# Reshaping an antibody against a bacterial thioredoxin-like protein

Our target is a bacterial thioredoxin-like fold domain-containing protein. The site is largely helical, with adjoining loops, and mixes aromatic, polar and charged side chains.

Target sequence: MIMLNRIKHISLLLLAALALTACSDNNQPTEGVQYKTLAKSLTSYQLPEVTEVFSLTCGHCRTMESVIPQLQEQTGKTFGKLHVTFNDSAQISAFIFYTAVMQLNDIPDHDFMNELFAAVQMGPEVSGVEKQQALEAAFEKRGLVSPYQLEKAQQEKMFELFQNADEISQVAQINSVPTFIVNGKYQVITSAHQNAEEIGNTIKFLLSKP

Starting antibody Fv: VH: QVQLQESGPGLVKPSETLSLTCTVSGFSIRNSILHWVRQAPGKGLEWLGVIFLPAETDYNTPFTSRLTISVDTSKNQFSLKLSSVTAADTAVYYCARRSYISGFHWGQGTLVTVSS VL: EIVLTQSPDFQSVTPKEKVTITCRASQSVRSYLHWYQQKPDQSPKLLIKHASELMSGIPSRFSGSGSGTDFTLTINSLEAEDAATYYCQQTKRLRPTFGQGTKLEIK

Predicted structure:
Amino acid sequence: MIMLNRIKHISLLLLAALALTACSDNNQPTEGVQYKTLAKSLTSYQLPEVTEVFSLTCGHCRTMESVIPQLQEQTGKTFGKLHVTFNDSAQISAFIFYTAVMQLNDIPDHDFMNELFAAVQMGPEVSGVEKQQALEAAFEKRGLVSPYQLEKAQQEKMFELFQNADEISQVAQINSVPTFIVNGKYQVITSAHQNAEEIGNTIKFLLSKP
Amino acid sequence: QVQLQESGPGLVKPSETLSLTCTVSGFSIRNSILHWVRQAPGKGLEWLGVIFLPAETDYNTPFTSRLTISVDTSKNQFSLKLSSVTAADTAVYYCARRSYISGFHWGQGTLVTVSS
Amino acid sequence: EIVLTQSPDFQSVTPKEKVTITCRASQSVRSYLHWYQQKPDQSPKLLIKHASELMSGIPSRFSGSGSGTDFTLTINSLEAEDAATYYCQQTKRLRPTFGQGTKLEIK
């Protein structure tokens, strides 16, 4: 320790500098600041290693979508997505999202996600009929059945996906979006980050943890 | 504030069609899961049917030939029609909204008596 | 169809006693089971959702427990106003089902 090579009355400054060095990596995320450990593990749900938790009604989630390709490239991972069910509008939007997931057996791709965000976030002066038509067009463009045309068996399958997402969100005690769950153990506190690169660094750090 | 209110005739003659309307407020009917339930005097709750995404219905088996549930989104209303009624159809009729995975928010209920 | 069977069908109870009502599902409903209180000439009132979540405004003497197939509603220290019929309901499926009801009366 080069900082302890002086007289005792400066050793307090050296200890303070050592403490800063022991917190040490300039980009090292800190528990309780950039991420937290989930109170209950989600490993039994076998989520993708990096799972975004979001809502189609959330403006910040729509902004996050624009950087998901960058985050996937930076981390080397394909991200899962979990839609929340906090309130009625989130539940209606979860229904829309899981109608797509049910038919694709995968999350919608980036372009499809953007179209879903756009349709759901149409302003209050846009009629329910116009919003429905925008959603129908997005599904039909991809050869999928729209949420408004599901058969009973498809509704039940979509409903099971919806219920699974709700249970996971409750177990994880998710109360804000967008966020990321890493290895079913850690939650990224996205608001503690200044940009996508910092979020990606936190995700990579969490992926490296035992 | 979510509110549901049943309306319709309190008396219906045997063999005729029982027709009820539920008027709703505080939520969009277009993307709702909407139910009808009845309760005969002194009896338990009997689920009649659901309309999900206004175009899809499912009816309890005893009622499949007699029951129609429909929606009018322009009026924020949904309706029940039960044909060929008998005295056994005398009950309090409830409309209800289900928030996907949660329990019901119930209307006030309306008594329908089937009698000559 | 998921059948819900409540026990008991009827119970006459003394104020201040602990009351336990059970609901058994014919197959797992996970946590999607709800409890209602219904007083004469009233619509059902949601007491507890998702097996154990007490609704706002419901007295803390009410509690729920269980998951899967076996569920319990408990009233600790019964009040006279708790005389009512109690129903369980599952929403695991789009088609909901109700238990047959448990009527509580005051001795």
């Amino acid at each position: 320790m080069i900082m302890l090579n002086r007289i005792k009355h400066i050793s307090l400054l050296l200890l303070a500098a050592l403490a800063l060095t022991a917190c040490s990596d300039n980009n090292q995320p800190t528990e309780g600041v950039q991420y937290k450990t989930l109170a209950k593990s989600l490993t039994s749900y076998q989520l993708p290693e990096v799972t975004e938790v979001f809502s189609l009604t959330c403006g910040h989630c729509r902004t996050m979508e624009s950087v998901i390709p960058q985050l996937q490239e930076q981390t080397g991972k394909t991200f899962g997505k979990l839609h929340v069910t906090f309130n009625d509008s989130a539940q209606i939007s979860a229904f829309i999202f899981y109608t797509a997931v049910m038919q694709l057996n995968d999350i919608p791709d980036h372009d499809f996600m953007n179209e879903l965000f756009a349709a759901v976030q149409m302003g209050p002066e846009v009629s329910g009929v116009e919003k429905q038509q925008a959603l129908e067009a997005a599904f039909e463009k991809r050869g999928l059945v729209s949420p408004y045309q599901l058969e009973k068996a498809q509704q039940e399958k979509m409903f099971e996906l919806f219920q699974n997402a709700d249970e996971i969100s409750q177990v994880a005690q998710i109360n804000s979006v967008p966020t990321f769950i890493v290895n079913g153990k850690y939650q990224v506190i996205t608001s503690a980050h200044q940009n996508a690169e910092e979020i990606g660094n936190t995700i990579k750090f969490l992926l490296s943890k035992p | 504030q979510v509110q549901l209110q049943e309306s319709g005739p309190g008396l219906v003659k045997p063999s005729e069609t029982l027709s009820l309307t539920c008027t709703v407020s505080g939520f969009s009917i277009r993307n709702s899961i909407l139910h009808w339930v009845r309760q005969a005097p002194g009896k338990g709750l009997e689920w009649l049917g659901v309309i999900f995404l206004p175009a899809e219905t499912d009816y309890n088996t005893p009622f499949t030939s007699r029951l129609t549930i429909s929606v009018d989104t322009s009026k924020n209303q949904f309706s029940l029609k039960l044909s060929s009624v008998t005295a056994a159809d005398t009950a309090v009729y409830y409309c209800a909204r289900r928030s996907y995975i949660s329990g019901f928010h119930w209307g006030q209920g309306t008594l329908v008596t089937v009698s000559s | 169809e998921i059948v819900l069977t409540q026990s008991p069908d009827f119970q006459s109870v003394t104020p201040k006693e602990k009351v336990t009502i059970t609901c058994r599902a014919s197959q797992s409903v996970r946590s999607y089971l709800h409890w209602y209180q219904q007083k004469p000439d009233q619509s059902p009132k949601l007491l507890i959702k998702h097996a154990s979540e007490l609704m706002s405004g419901i007295p803390s003497r009410f509690s729920g427990s269980g998951s899967g197939t076996d569920f319990t509603l408990t009233i600790n220290s019964l009040e006279a106003e708790d005389a009512a019929t109690y129903y369980c309901q599952q929403t695991k499926r789009l088609r909901p089902t109700f238990g047959q009801g448990t009527k509580l009366e005051i001795k």

Every structure here, and every verdict on binding, comes from computation rather than measurement. Numbering runs sequentially along each chain. Antibody residues carry VH or VL, and all others are the target's. Each trial modifies the parent, the best design so far.

## Trial 1

VH Arg98 rests against Phe159, while VL Leu94 grazes Gln155, Glu156 and Phe159. Quick check on VH p.Arg98Lys + VL p.Leu94Val: gain, loss, or wash?

Prediction: A large loss. No reliable pose emerges, so contacts cannot explain why two conservative mutations cost so much.

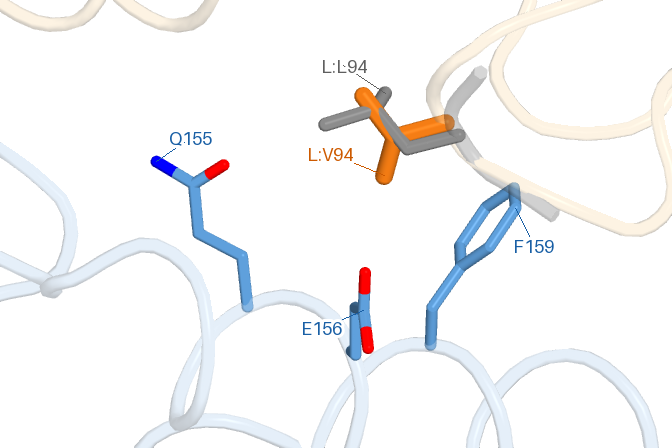
VL p.Leu94Val, old side chain gray and new orange, with target Gln155, Glu156 and Phe159 in blue. Dashes in these pictures mark polar contacts in a single prediction; the description keeps to bonds found in a majority of the models.

## Trial 2

VH Ile101 touches Phe162 and Asp166; VL Tyr32 lies against Gln163 and hydrogen-bonds to its backbone. Does VH p.Ile101Thr + VL p.Tyr32Arg push affinity up or down?

Prediction: Down. The arginine keeps both Gln163 contacts and adds a salt bridge to Asp166, but the threonine merely brushes Gln170. Lost hydrophobic packing may outweigh the new charge pair.

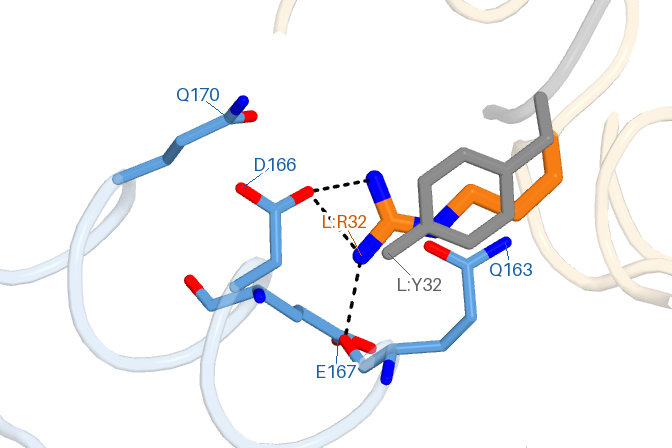
VL p.Tyr32Arg with target Gln163, Asp166, Glu167 and Gln170.

## Trial 3

VH Asn31 contacts Ile92, VH Arg98 contacts Phe159, and VL Tyr32 holds Gln163. Any binding benefit from VH p.Asn31Asp + VH p.Arg98Phe + VL p.Tyr32Phe?

Prediction: None; it's a liability. The pose shifts, both new VH residues scarcely reach the target, and VL Phe32 meets Gln163 without the hydrogen bond. We cannot single out a culprit.

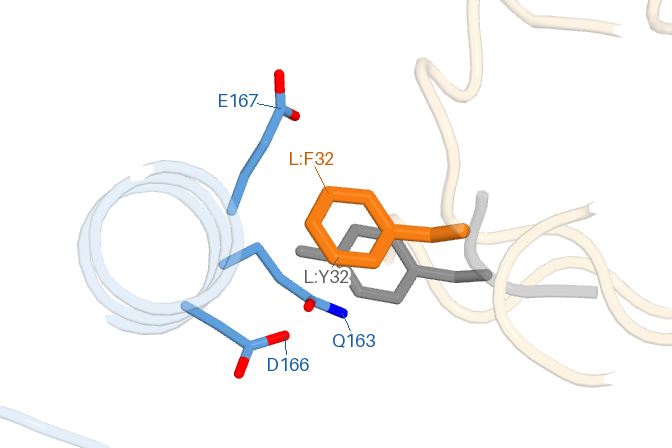
VL p.Tyr32Phe with target Gln163, Asp166 and Glu167.

## Trial 4

VL Tyr32 engages Gln163, whereas VL Arg95 has no consistent partner. Is VL p.Tyr32Asn + VL p.Arg95Tyr a gain, a loss, or a wash?

Prediction: A large loss, with no dependable pose to inspect. Removing the ring beside Gln163 or disturbing CDR-L3 could be responsible.

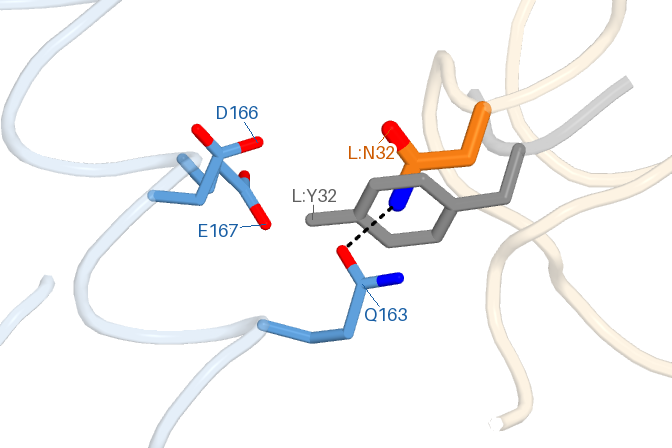
VL p.Tyr32Asn with target Gln163, Asp166 and Glu167.

## Trial 5

VH Phe52 sits against Phe95 and Gln155. In your opinion, does VH p.Phe52Leu move affinity up or down?

Prediction: Far down. Leucine retains Gln155 but loses Phe95, and CDR-H3 gives up contacts with Asp88 and Ile92. The broad ring probably seats this parent better than a smaller, branched side chain does.

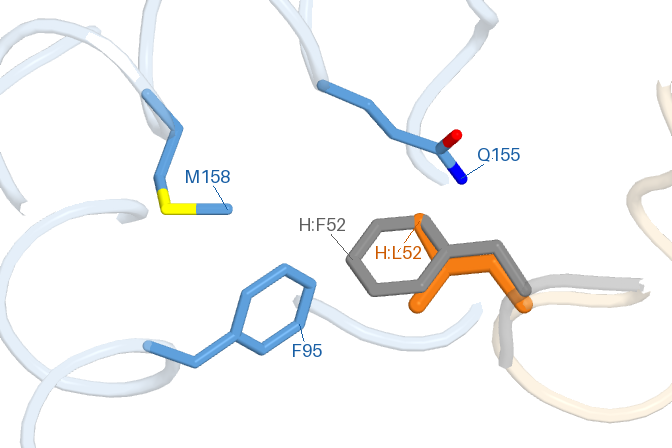
VH p.Phe52Leu with target Phe95, Gln155 and Met158.

## Trial 6

VH Ile101 leans on Phe162 and Asp166. Any benefit from its isomer, through VH p.Ile101Leu?

Prediction: None; it's a severe liability. Leucine keeps both partners, yet other VH contacts with Gln132, Asp88 and Ile92 disappear. Moving the side chain's branch point may alter how the loop sits.

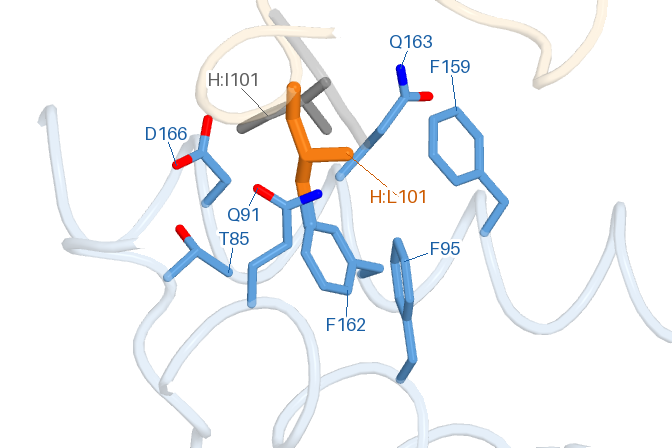
VH p.Ile101Leu with target residues including Phe162 and Asp166.

## Trial 7

VH Arg98 touches Phe159; VH Tyr100 spans Gln91, Ile92, Phe95, Phe159 and Phe162; VL Ser31 has no stable contact. Your call on VH p.Arg98Phe + VH p.Tyr100Ala + VL p.Ser31Ile: gain, loss, or wash?

Prediction: Gain, and this becomes the parent. VH Phe98 packs against Phe159 and Phe162, VH Ala100 touches Phe162 and makes a backbone hydrogen bond to Gln91, and VL Ile31 reaches Glu167. VH Ile101 switches to Phe86. Alanine may make room for the phenylalanine that found little purchase in trial 3, although no mutation is tested alone.

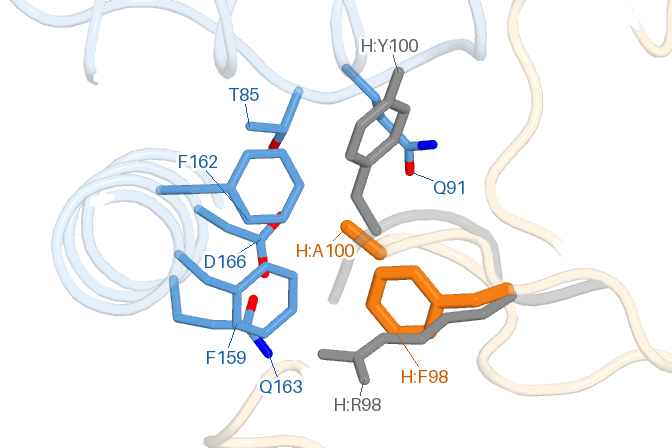
VH p.Arg98Phe + VH p.Tyr100Ala near target Gln91, Phe159 and Phe162, with the old binder overlaid on the new pose.

## Trial 8

The backbone of VH Thr57 hydrogen-bonds to Gln155. Would you expect VH p.Thr57Asn to send affinity up or down?

Prediction: Neither, it seems, so the parent stays. Asparagine only skims Lys152, but the VH Glu56 backbone now bonds to Gln155, plausibly compensating.

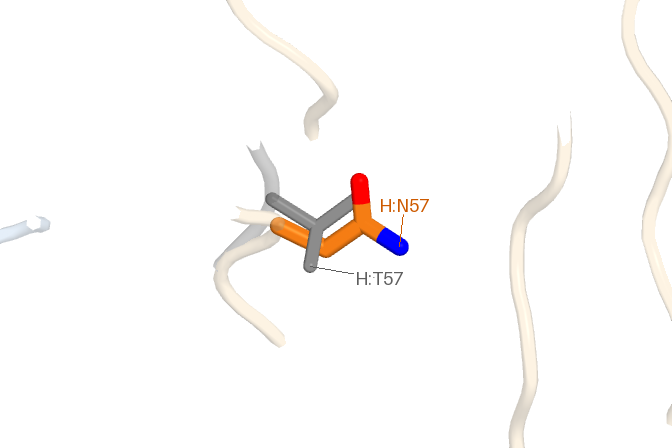
VH p.Thr57Asn, with the old binder overlaid on the new pose.

## Trial 9

VH Leu53 contacts Ile92 and Tyr148; VH Ala100 touches Phe162 and bonds to Gln91 through its backbone. Does binding benefit from VH p.Leu53Phe + VH p.Ala100Pro?

Prediction: No, it suffers badly. Phenylalanine meets Phe95 and Pro147, while proline keeps both neighbours but loses the hydrogen bond. Proline's rigidity and missing amide hydrogen make it a suspect, though both mutations may contribute.

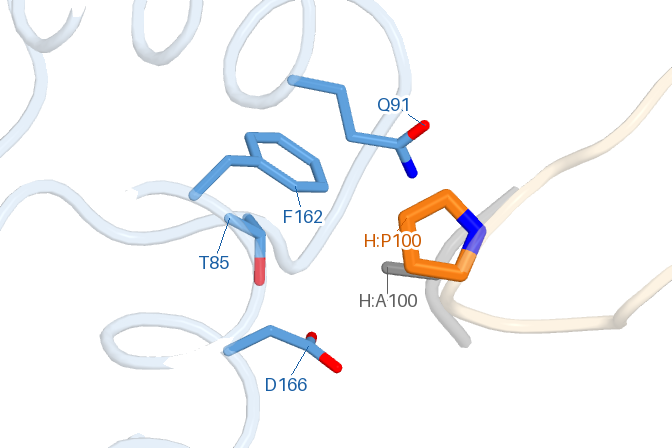
VH p.Ala100Pro with target Thr85, Gln91, Phe162 and Asp166.

## Trial 10

VH Ser99 grazes Gln91. VL Tyr32 lies along Gln163 and Glu167, hydrogen-bonding to their backbones and to Asp166. Quick check on VH p.Ser99Thr + VL p.Tyr32Phe: gain, loss, or wash?

Prediction: Gain, and both carry forward. Threonine lightly touches Asp88 and Gln91. Phenylalanine preserves the packing without the hydrogen bonds, and VL Arg30 gains one to Asn164. The tyrosine hydroxyl appears dispensable here, but the contacts do not fully explain the improvement.

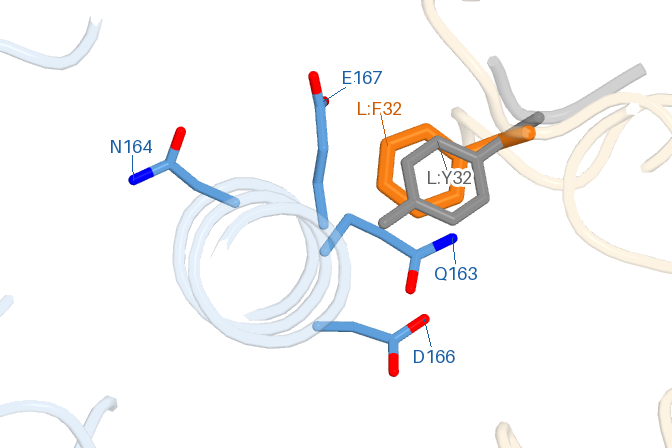
VL p.Tyr32Phe with target Gln163, Asn164, Asp166 and Glu167.

## Trial 11

VH Arg30 hydrogen-bonds to Gln132, and VH Leu53 rests on Tyr148. Which way does VH p.Arg30Asn + VH p.Leu53Tyr push affinity?

Prediction: Neither way, apparently; the parent stands. Asparagine hardly reaches Gln132 and tyrosine finds no lasting partner. A new contact between VH Ala55 and Leu150 may offset this.

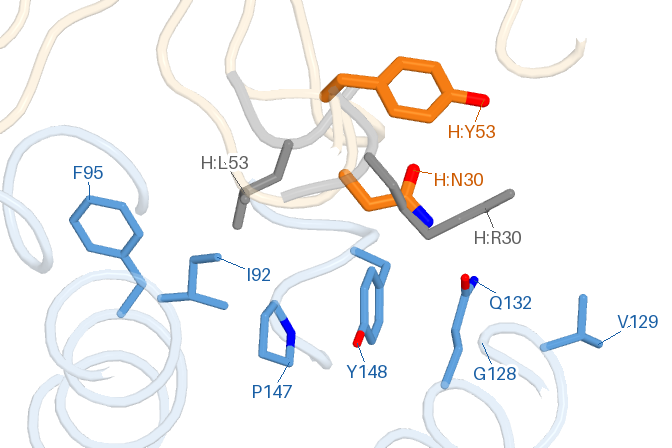
VH p.Arg30Asn + VH p.Leu53Tyr with target residues including Gln132 and Tyr148.

## Trial 12

VH Phe98 engages Gln91 and Phe159, VH Ile101 brushes Phe86 and Asp88, and VL Phe32 covers Gln163 and Glu167. Any benefit from VH p.Phe98Leu + VH p.Ile101Trp + VL p.Phe32Ile?

Prediction: None; it's a major liability. Without a trustworthy pose, we can only suspect that removing two rings and adding a bulky one elsewhere spoils the fit.

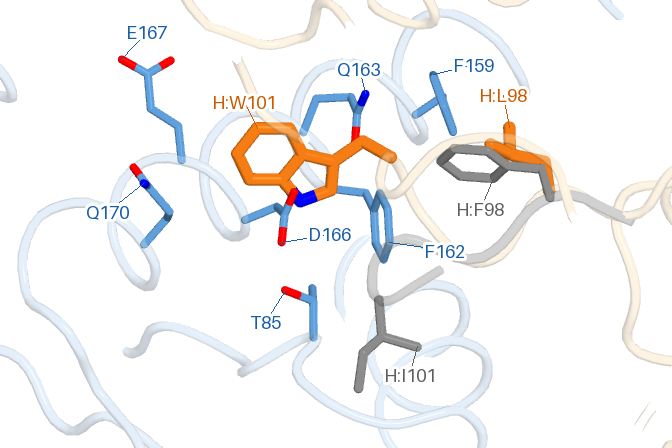
VH p.Phe98Leu + VH p.Ile101Trp, overlaid on the parent's pose near target Phe159, Phe162 and Asp166.

## Trial 13

VH Leu53 sits against Tyr148. What about VH p.Leu53Met: gain, loss, or wash?

Prediction: Wash, and leucine stays. Flexible methionine reaches Phe95 and Pro147 as well as Tyr148, so a wider reach need not improve predicted binding.

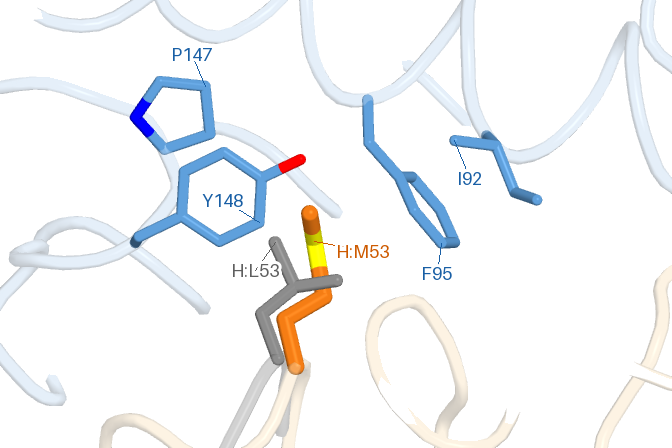
VH p.Leu53Met with target Ile92, Phe95, Pro147 and Tyr148.

## Trial 14

VL Phe32 covers Gln163 and Glu167; VL His50 hydrogen-bonds to Asp166 and touches Gln170. Do you think VL p.Phe32Thr + VL p.His50Tyr takes affinity up or down?

Prediction: Sharply down. Tyrosine reproduces the histidine's contacts, but threonine scarcely reaches Gln163 and Glu167, and VH Asp58 approaches the like-charged Glu156. Lost ring packing is a likely contributor.

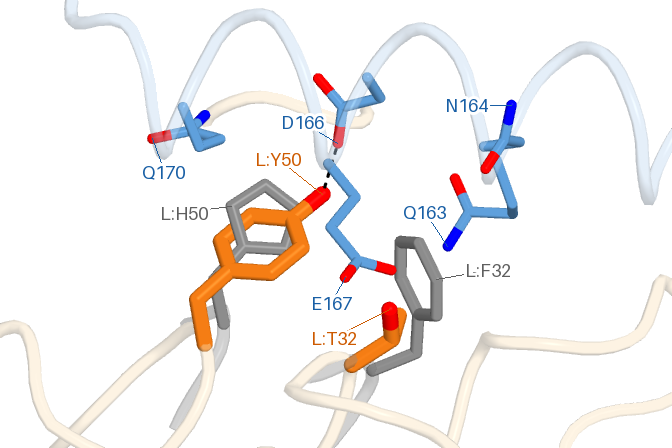
VL p.Phe32Thr + VL p.His50Tyr with target Gln163, Asp166, Glu167 and Gln170.

## Trial 15

VH Leu53 contacts Tyr148, and VL Ile31 contacts Glu167. Any binding benefit from VH p.Leu53Phe + VL p.Ile31Ser?

Prediction: None; it's a liability. Phenylalanine makes no persistent contact, and serine only grazes Glu167. Since trial 11 tolerates a ring at VH position 53, losing the isoleucine may matter more.

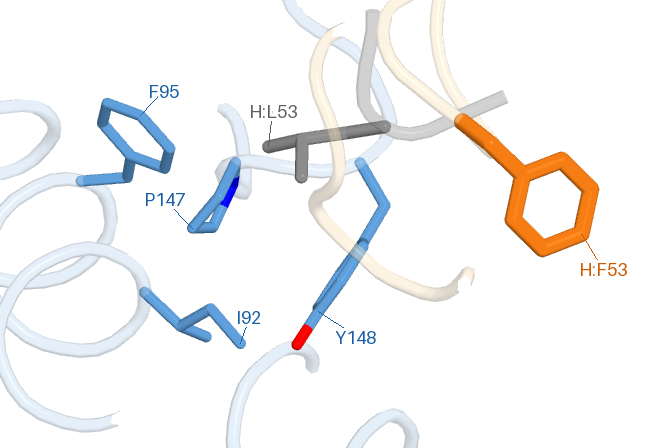
VH p.Leu53Phe with target Ile92, Phe95, Pro147 and Tyr148.

## Trial 16

VH Pro54 has no regular partner on the target. Quick check on VH p.Pro54Ser: gain, loss, or wash?

Prediction: Gain, and serine is kept. It nestles against Tyr148 and Gln149 and hydrogen-bonds to Gln155 and the Leu150 backbone. Meanwhile, Phe95 trades VH Phe52 for VH Phe98. A freer backbone and a small polar side chain probably suit this target loop.

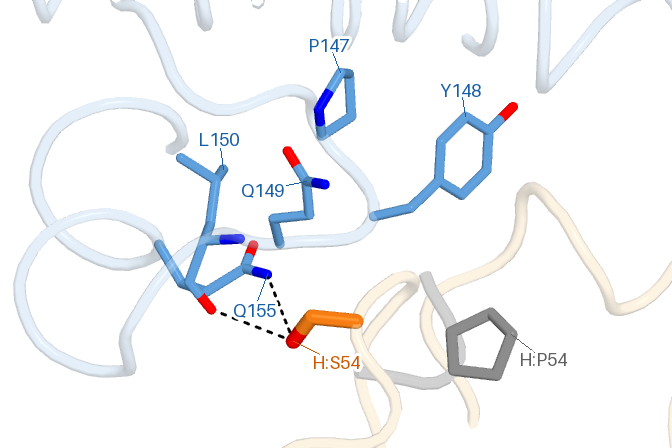
VH p.Pro54Ser near target Tyr148, Gln149, Leu150 and Gln155, with the old binder overlaid on the new pose.

## What does this target want?

The best design combines trials 7, 10 and 16: VH p.Pro54Ser + VH p.Arg98Phe + VH p.Ser99Thr + VH p.Tyr100Ala + VL p.Ser31Ile + VL p.Tyr32Phe. Its predicted binding is far better than the starting design's.

Final design: VH: QVQLQESGPGLVKPSETLSLTCTVSGFSIRNSILHWVRQAPGKGLEWLGVIFLSAETDYNTPFTSRLTISVDTSKNQFSLKLSSVTAADTAVYYCARFTAISGFHWGQGTLVTVSS VL: EIVLTQSPDFQSVTPKEKVTITCRASQSVRIFLHWYQQKPDQSPKLLIKHASELMSGIPSRFSGSGSGTDFTLTINSLEAEDAATYYCQQTKRLRPTFGQGTKLEIK

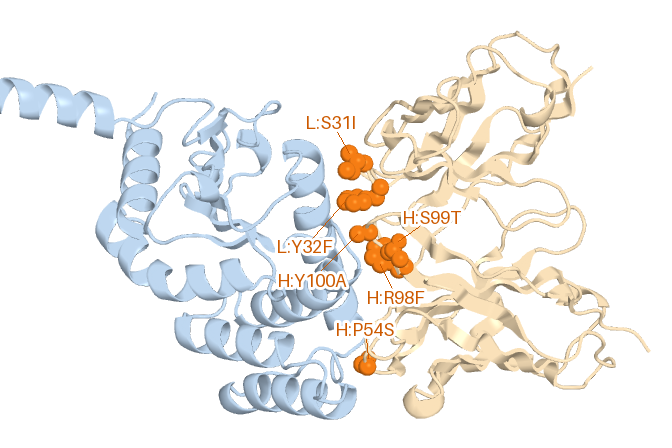
The final complex, target pale blue and binder pale orange, with mutated side chains as orange spheres.

At the centre, the predictions favor an aromatic ring at VH 98 against Phe95, Phe159 and Phe162, paired with a small residue at VH 100, both backbones bonding to Gln91. Beside the Tyr148 loop they favor serine at VH 54, the only gain traced to a single mutation.

Along the helix from Gln163 to Gln170, they favor hydrophobic packing from VL Ile31 and VL Phe32. Salt bridges persist from VH Arg97 to Asp88, VH Asp58 to Lys152 and VL Arg30 to Glu167, though no trial tests them. VH 53 and VH 57 allow some variation.

The predictions argue against replacing VH Phe52 or VH Ile101 with leucine, at least in the starting design. They also disfavor proline at VH 100 and nonaromatic residues at VL 32, although that evidence comes only from combined mutations.